The target is the plasmid-encoded RepA protein: MATKKQTTQAGPARPEAESRLELDYRSGKPVPAWVKELIETQLAIEAEDAKSAGTIGFMSRALVLATMPYKDPKTDVYTRRNGDFTLRIVAGYEGDVPGKGGIPFGIYPRLLMSWVSTEAVRSQSPVIELGESLRVFLRDVLEVRSTGGGARGSGSRAVEQMKRLFGAMITAQYSGAIQNRGFKLRNVQIADDVDLLQEDIDSLDNLEAADGTPAPDDTDPNSGLWTPQAAEEAGTWRSTVRLNRKFFEECITSPVPIDLRVYKSLRRSPLAMDVYTWLTYRVSYLEGRRRPIPWISLMNQFGGRINPEDIGQSVRDFRKAFLTALDMVKIVYPQAQYQISEQGFTPLPSPPSVPRIGTQRDLF

The starting design is a 73-residue minibinder: MDELWWTLLFMLMAYQKGDDERFERELKIFKGYAKIYKKLVRTKAEKKDFRQVMRLFRMNYKFWKKQVARRRQ

Here is the predicted structure of the unmutated complex.
């Protein structure tokens, strides 16, 4: 008996055409390597929960509600809006020149921010030690397999993004009536002090580049995962980050719990990383069905550059990119529920990626 | 080889959704392709890829089948 299906993305009824994985399967396209990696990640998650695996991490709300760019915006100021929420990032110094330090972008600031947020929550201290050596930090936290020293090497790019991120100033706030939720950062530098030894930085310039080198194979259970204390015995490299007090307090007040296995598995797509953290956060406070979030609103929240001469094409391109990112997220966060339609994207109440551990039932 | 990986993906997704009919369908397809590719893989890379997808399948399929069978009574 044919039944009316209200659970599919109703409206224009193109949900199967929107699933790139299903289309690729039916058309016999090659399986991307990232699909194989996500299958392995999800099977590991099914075998052991995040708490038992020691993979519970966090992300600051300031960078979940609206997000850092995916490519260098080549500006001194970067702004994103999500409804009443504003994220603004202002570039720090290049030498003595204000505003020329660059805006953080891509995967490395995201991994750094998750690491910073996780360490802040775990230690309850704004002073965070980077561990035994910069090389170990880059390998374990940023997943740079070997550090390259050239101007375009992975190690040099990662250090550049560290300098951009920790040198930047951030504004993250709601306007209007919700400003009294105790969440406001206005022109707050992320870090008051970053103490990198110059000898460690110079040594990266002499290392072989590692771009394109795969992570250690899947038989190494520690591959791609870090513990904040892995290098605490090393003792020779003592680089530290001192977080700004207001930024630190935001990190620990209401951090977004994430599964670090999921987050790191999505590193091929910074958009997928952002969709994951936003989605698992958003579902924590949904109270029922909502209207679709228009694609243009999602583009403003997550998007990169908009072509002002063809905003319609920009929205269509963003929709394709968002749905591709969502396909990645769905593999490693399958309990997320949502609807896709011509009007937009509708998140539905669903379990968060990391189950609540006996505390804040009122957040959903 | 791609068929094995696609079929494994959609078997996993069907299991997670509780779509038992699709799960059984993908499982049959997977087993069919596995028999074919066991005979066809030639290079070291192809053999490694085949071993990897088969290892993941074997580690999980008995548990999945058991859970699906419980739901069907």
């Amino acid at each position: 008996m044919a039944t009316k299906k209200q659970t599919t993305q109703a409206g224009p009824a193109r949900p199967e055409a929107e699933s790139r994985l299903e289309l690729d399967y039916r058309s016999g396209k090659p399986v991307p390597a990232w699909v194989k990696e996500l299958i392995e990640t999800q099977l590991a998650i099914e075998a052991e929960d995040a708490k038992s695996a020691g993979t519970i991490g966090f992300m600051s709300r300031a960078l979940v509600l609206a997000t850092m760019p995916y490519k260098d915006p080549k500006t001194d100021v970067y702004t994103r809006r999500n409804g009443d929420f504003t994220l603004r990032i202002v570039a720090g110094y290049e030498g003595d020149v204000p505003g020329k330090g660059g805006i953080p972008f891509g995967i490395y600031p995201r991994l750094l921010m998750s690491w910073v947020s996780t360490e802040a929550v775990r230690s309850q201290s704004p002073v965070i030690e980077l561990g035994e050596s910069l090389r170990v930090f880059l390998r374990d936290v940023l997943e740079v397999r070997s550090t390259g020293g050239g101007a375009r090497g992975s190690g040099s790019r990662a250090v550049e993004q560290m300098k951009r991120l920790f040198g930047a100033m951030i504004t993250a706030q709601y306007s209007g009536a919700i400003q009294n939720r105790g969440f406001k950062l206005r022109n707050v530098q992320i870090a008051d002090d970053v103490d990198l030894l110059q000898e460690d930085i110079d040594s990266l310039d002499n290392l072989e580049a590692a771009d394109g080198t795969p992570a250690p194979d899947d038989t190494d259970p520690n591959s791609g995962l870090w513990t904040p204390q892995a290098a605490e015995e090393a003792g020779t490299w003592r680089s530290t980050v001192r977080l700004n007090r207001k930024f630190f307090e935001e990190c620990i007040t209401s951090p977004v719990p994430i599964d670090l296995r999921v987050y790191k598995s999505l590193r091929r797509s910074p958009l997928a990383m952002d969709v994951y953290t936003w989605l698992t956060y958003r579902v924590s406070y949904l109270e029922g069905r909502r209207r679709p979030i228009p694609w243009i609103s999602l583009m403003n929240q997550f998007g990169g550059r908009i072509n002002p001469e063809d905003i319609g094409q920009s929205v269509r391109d963003f929709r394709k990119a968002f749905l591709t990112a969502l396909d990645m997220v769905k593999i490693v966060y399958p309990q997320a529920q949502y609807q896709i339609s011509e009007q937009g994207f509708t998140p539905l109440p669903s379990p968060p990626s990391v189950p609540r551990i006996g505390t804040q039932r009122d957040l959903f | 080889m791609d068929e094995l990986w696609w079929t494994l993906l959609f078997m996993l997704m069907a299991y997670q959704k509780g779509d038992d009919e699709r799960f059984e369908r993908e499982l049959k397809i997977f087993k069919g392709y596995a028999k074919i590719y066991k005979k066809l893989v030639r290079t070291k890379a192809e053999k490694k890829d085949f071993r990897q997808v088969m290892r993941l399948f074997r580690m999980n399929y008995k548990f999945w089948k058991k859970q699906v069978a419980r739901r069907r009574q």

All structures and binding outcomes here come from predictions of the interface, not from measurements.

The first variant makes the binder edits Leu9Ile, Leu12Tyr, Gln16Met and Gln52Ser, and scores far below the starting design, which remains the template. In helix 1, Tyr12 adds hydrogen bonds to target Gln42 and Glu46, but Ile9 no longer reaches target Ile331 and Met16 lacks the glutamine's hydrogen bond to target Glu46. In helix 3, the short Ser52 loses the bond to target Glu40. These losses may outweigh the gains, although no edit is tested alone.

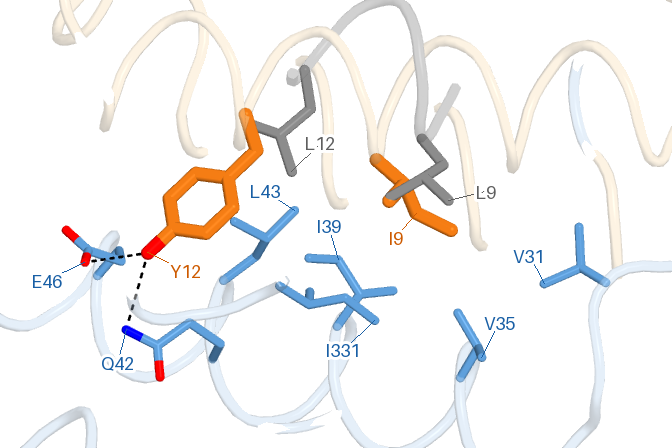
Leu12Tyr and Leu9Ile, with old side chains in gray, new ones in orange, and target residues including Ile39, Gln42, Glu46 and Ile331 in blue. These views use one predicted model apiece and draw its polar contacts as dashes; only those that persist from model to model count as bonds in the text.

With Asp2Asn, Leu12Asp, Arg22Glu and Glu26Asp, computed binding goes down sharply. Asn2 preserves the aspartate's contacts with target Pro30 and Val31. Asp12, however, replaces a leucine lying against target Gln42 and Leu43 with a negative charge close to target Glu46. In binder helix 2, Arg22Glu removes the salt bridge to target Glu22, and Asp26 falls short of target Tyr25. Adding acids opposite acidic target residues is a likely cost.

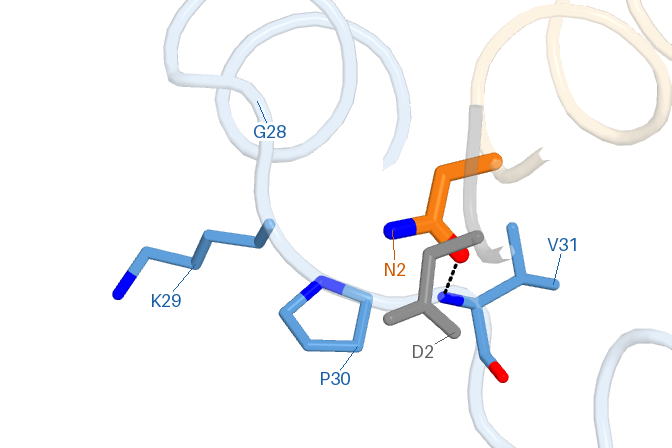
Asp2Asn beside target Gly28, Lys29, Pro30 and Val31.

A variant carrying Gln16Leu and Leu56Val scores above the template. Leu16 gives up a hydrogen bond to target Glu46 and instead rests against target Gln42 and Glu46 as well as Pro334, while binder Tyr15 takes over the bond. The smaller Val56, in helix 3, keeps target Glu40 but loses Leu43. Broader packing at position 16, with the target's acid still partnered, plausibly explains the gain, though the edits are not separated. Both pass into the new template.

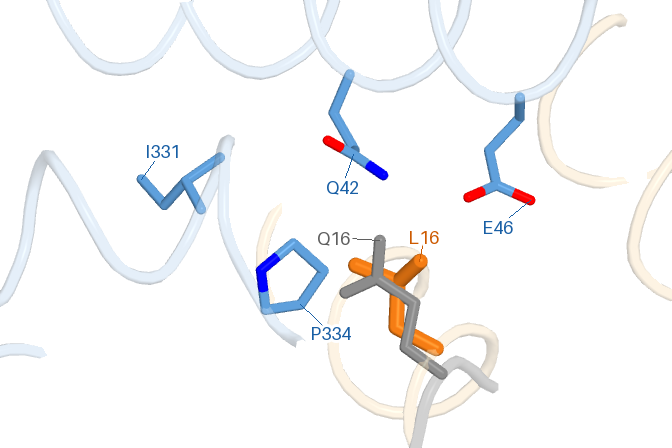
Gln16Leu among target Gln42, Glu46, Ile331 and Pro334.

Tyr15His and Arg55Tyr give a variant predicted to bind far more weakly. Tyr15 both touches and hydrogen-bonds to target Glu46, whereas the shorter His15 has no lasting partner, and binder Leu16 loses that glutamate too. Position 55, in helix 3, trades a marginal contact with target Glu40 for one with Leu43. The weakened hold on target Glu46 may matter, as may removing a positive charge near target Glu40.

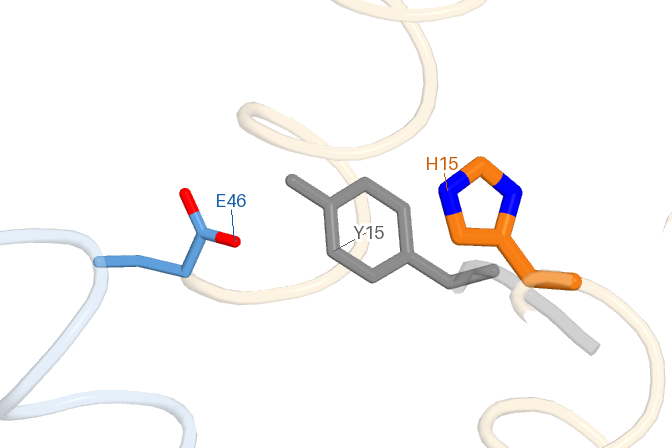
Tyr15His and target Glu46.

The combination of Asp2Tyr, Trp5Gln, Trp6Tyr and Leu8Phe, all early in helix 1, scores far below the template. The binder shifts on the target, and both new tyrosines find backbone hydrogen bonds around target Lys29. Yet Gln5 retains only target Val31, where tryptophan also covered Lys36 and Ile39, and binder Phe8 and Leu9 both leave target Ile39. The new polar contacts apparently do not replace this hydrophobic packing.

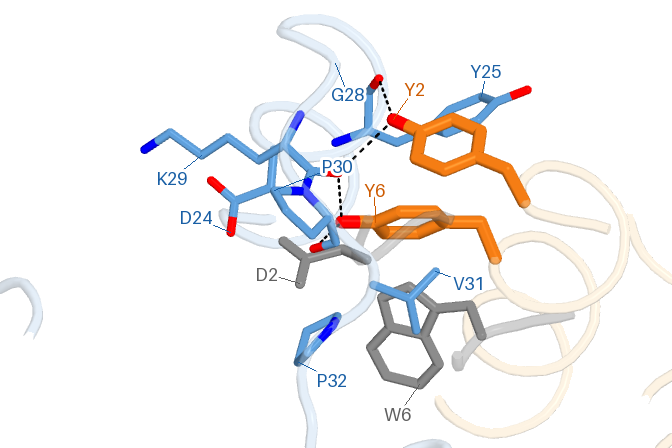
Trp6Tyr and Asp2Tyr with target Asp24, Tyr25 and Gly28 through Pro32.

When Glu26Pro is paired with Phe63Tyr, computed binding falls steeply. Pro26 loses the glutamate's hydrogen bond and packing with target Tyr25, and since proline has no backbone amide hydrogen, it may also distort helix 2. In helix 3, Phe63 lies across target Leu43, Glu46 and Ala47, while Tyr63 makes no consistent contact, perhaps because its hydroxyl is poorly accommodated. Either edit could be responsible.

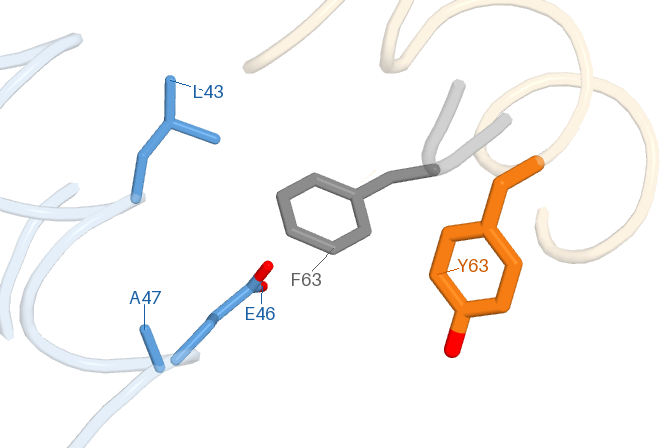
Phe63Tyr with target Leu43, Glu46 and Ala47.

The next variant combines Trp5His, Asp49Trp, Val56Asn and Phe63Tyr, and is predicted to bind much more weakly. It cannot be placed reliably on the target, so its contacts are unknown. In the template, Trp5, Val56 and Phe63 supply nonpolar packing, and Asp49 forms a salt bridge with target Lys36. Making the first three more polar while removing that charge pair may disturb too much of the interface at once.

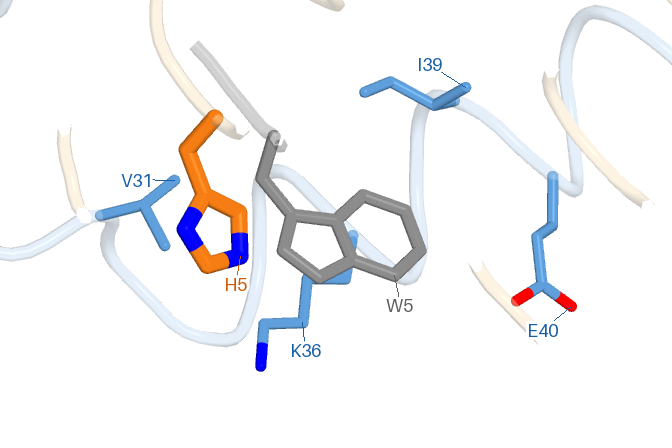
Trp5His, with the variant superimposed on the template's pose, beside target Val31, Lys36, Ile39 and Glu40.

Together, Trp6Val, Leu8Asn, Lys17Val and Gln52Arg lower computed binding. The large ring of Trp6 contacts target Leu21, Asp24, Tyr25, Val31 and Pro32, and the residue hydrogen-bonds to the backbone of target Lys29. Val6 reaches only target Tyr25 and Arg26. Asn8 leaves target Ile39, and Val17 loses a salt bridge to target Glu18. Arg52 turns a hydrogen bond with target Glu40 into a salt bridge, which seems insufficient to offset the losses along helix 1.

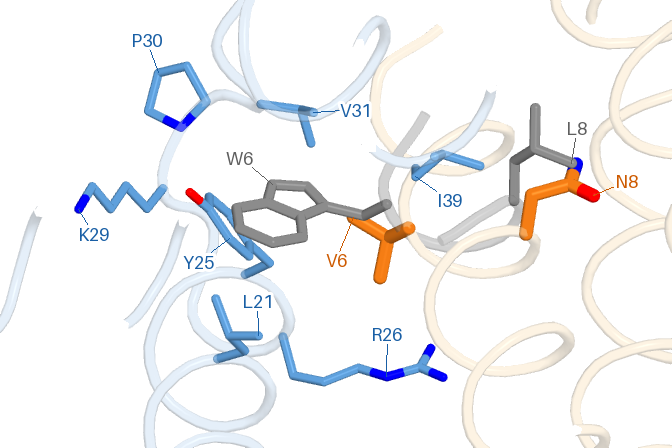
Trp6Val and Leu8Asn with target residues including Leu21, Tyr25, Arg26, Val31 and Ile39.

A variant with Trp5Tyr, Trp6Ile, Leu16His and Ile29Val scores far below the template. Ile6 keeps part of the tryptophan's packing, but its side chain cannot bond to the backbone of target Lys29. Tyr5 loses target Val31, His16 moves from target Gln42, Glu46 and Pro334 to Lys330, and Val29 gives up a faint contact with target Tyr25. The whole binder is displaced, which suggests weakened anchoring at the ends of helix 1.

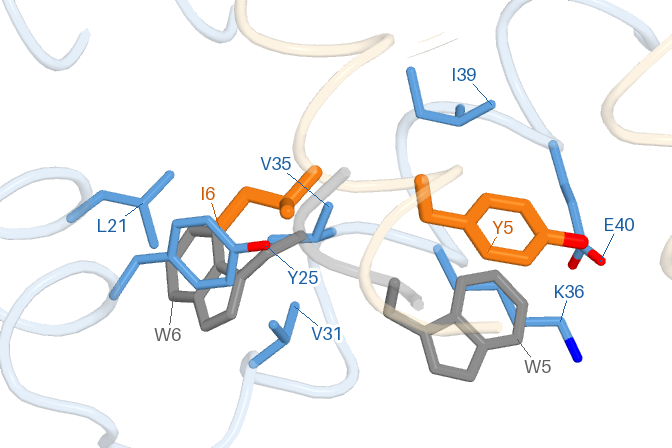
Trp6Ile and Trp5Tyr with target residues including Leu21, Tyr25, Val31, Lys36 and Ile39.

With Leu9Phe and Ile29Arg, computed binding goes down. Phe9 keeps the leucine's contacts with target Val35, Ile39 and Ile331 and adds Leu21, while position 29 only grazes target Tyr25 before and after. Further along helix 1, binder Leu12 loses target Leu43 and binder Tyr15 loses target Glu46. The bulkier ring may gain its local contact by nudging the helix away from other partners.

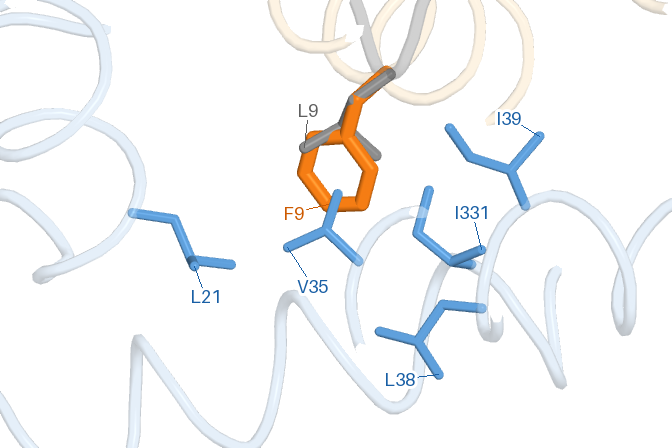
Leu9Phe among target Leu21, Val35, Leu38, Ile39 and Ile331.

Phe10Met, Gly32Lys, Val56Leu and Asn60Leu yield a variant predicted to bind more tightly. Restoring Leu56 recovers contact with target Leu43, and Leu60 meets that same residue with a nonpolar side chain in place of an amide. Met10 retains target Tyr25 but gives up Leu21 and Glu22. Lys32 stays off the interface and may stabilize helix 2 relative to glycine. A better hydrophobic match around target Leu43 is a reasonable explanation, but no edit is isolated. The template now takes on all four.

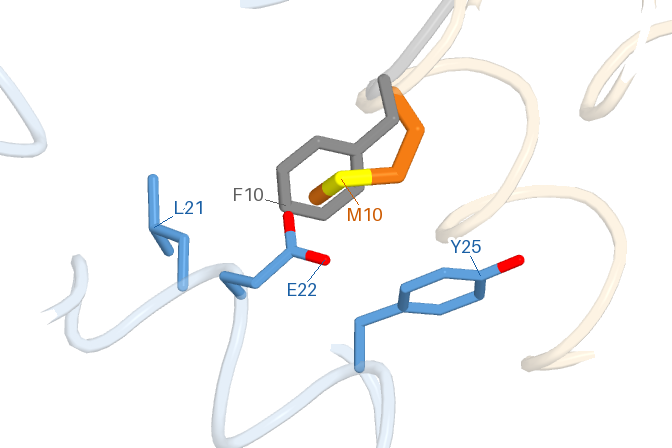
Phe10Met beside target Leu21, Glu22 and Tyr25.

Introducing Trp5Tyr and Leu8Thr leaves computed binding about the same, and the template is kept. Tyr5 holds target Val31 and Lys36 but loses Ile39, which Thr8 still touches and binder Leu56 now reaches. A smaller aromatic ring at position 5 and a partly nonpolar threonine at position 8 thus appear adequate, perhaps because target Ile39 stays covered.

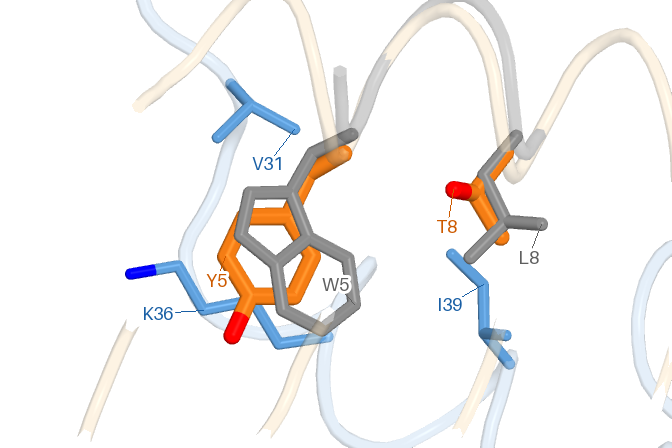
Trp5Tyr and Leu8Thr with target Val31, Lys36 and Ile39.

The helix 2 edits Glu26Asn and Ile29Thr score about level with the template and are not adopted. Asn26 loses the hydrogen bond and packing with target Tyr25, while Thr29, like isoleucine, only brushes it. Binder Thr7 gains a hydrogen bond to that tyrosine and may compensate. The contact from position 26 therefore looks dispensable, so its loss alone is unlikely to explain the earlier drops involving Asp26 and Pro26.

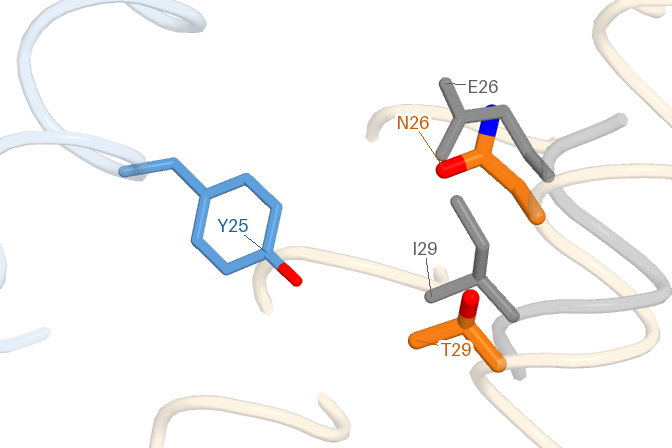
Glu26Asn and Ile29Thr with target Tyr25.

After Asp20Pro, Arg42Lys, Met59Leu and Ala69Lys, predicted binding is essentially unchanged, and the template stands. Binder positions 20, 42 and 69 have no persistent target partner in either design. In helix 3, Leu59 touches target Leu43 more lightly than methionine does. The result is consistent with edits that lie mostly outside the interface.

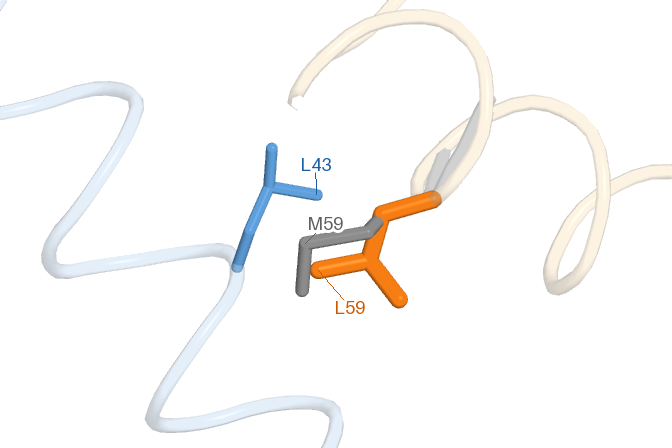
Met59Leu and target Leu43.

A variant bearing Asp2Phe, Leu8Asp, Tyr15Arg and Leu56Trp scores far below the template. Phe2 loses the hydrogen bond to the backbone of target Val31, and Asp8 puts a charge beside the hydrophobic target Ile39, scarcely contacting it. Arg15 exchanges the tyrosine's packing and hydrogen bond for a salt bridge with target Glu46. Trp56 adds target Ile39, but binder Gln52 and Arg55 lose their polar links to target Glu40, possibly through crowding by the large ring.

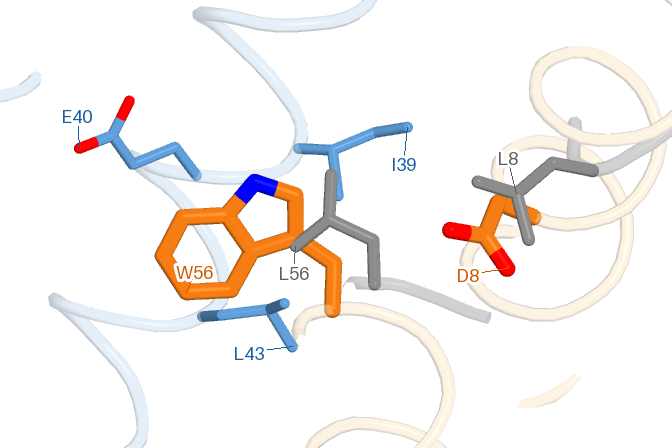
Leu56Trp and Leu8Asp with target Ile39, Glu40 and Leu43.

With Asp2Glu, Leu12Tyr, Tyr15Ile and Arg22Gln, computed binding drops by a wide margin. Glu2 keeps the backbone bond to target Val31 but loses its packing, and Gln22 reduces the salt bridge with target Glu22 to a hydrogen bond. Tyr12 turns from target Ile39 toward Ile331, Ile15 does not engage target Glu46, and binder Phe63 loses target Leu43 and Ala47. Every variant that replaces Leu12 or Tyr15 scores far lower, suggesting that both matter, though neither is changed alone.

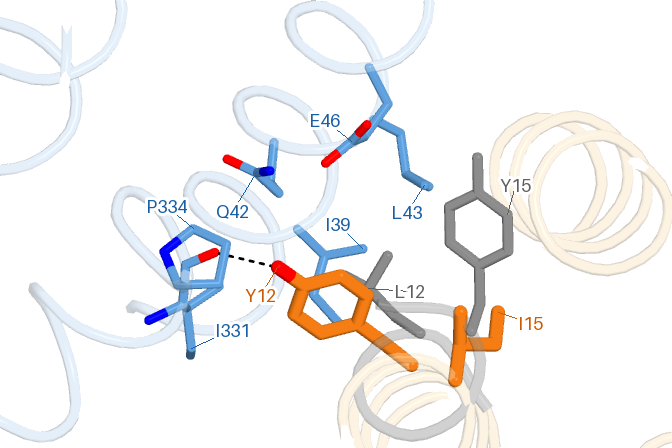
Leu12Tyr and Tyr15Ile with target residues including Ile39, Gln42, Glu46 and Ile331.

The best design scores far above the start and carries Phe10Met, Gln16Leu, Gly32Lys and Asn60Leu, with position 56 back at leucine. Its sequence is: MDELWWTLLMMLMAYLKGDDERFERELKIFKKYAKIYKKLVRTKAEKKDFRQVMRLFRMLYKFWKKQVARRRQ

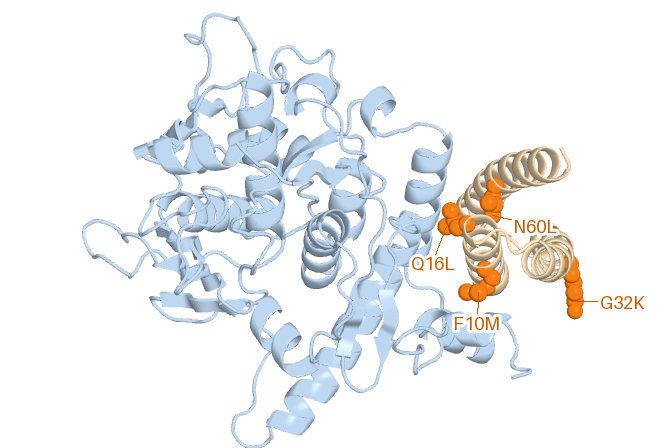
The final complex, with the target in pale blue, the binder in pale orange, and side chains that differ from the start as orange spheres.

The predictions favor a binder that covers RepA's hydrophobic residues with helices 1 and 3. On helix 1, they favor tryptophan at position 6, against target Tyr25 and the Lys29 to Pro32 loop, and an aromatic residue at position 5. Leucines at 8, 9, 12 and 16 suit the surface around target Ile39, Gln42, Ile331 and Pro334, with threonine tolerated at 8. On helix 3, Leu56, Leu60 and Phe63 give target Leu43 nonpolar neighbors.

Around this core, the favored polar links join binder Asp2 to the backbone of target Val31, Tyr15 to target Glu46, Arg22 to target Glu22, Asp49 to target Lys36, and Gln52 and Arg55 to target Glu40. Binder positions 20, 26, 29, 42, 59 and 69 accept some change.

The predictions disfavor variants that replace Trp6 or Tyr15, put acids at 8, 12 or 22, add aromatic bulk at 8, 9, 12 or 56, or carry Pro26 or Tyr63. Because every variant combines edits, these preferences are inferred from patterns. Across them, a new hydrogen bond or salt bridge does not raise computed binding when much of the existing packing is lost with it.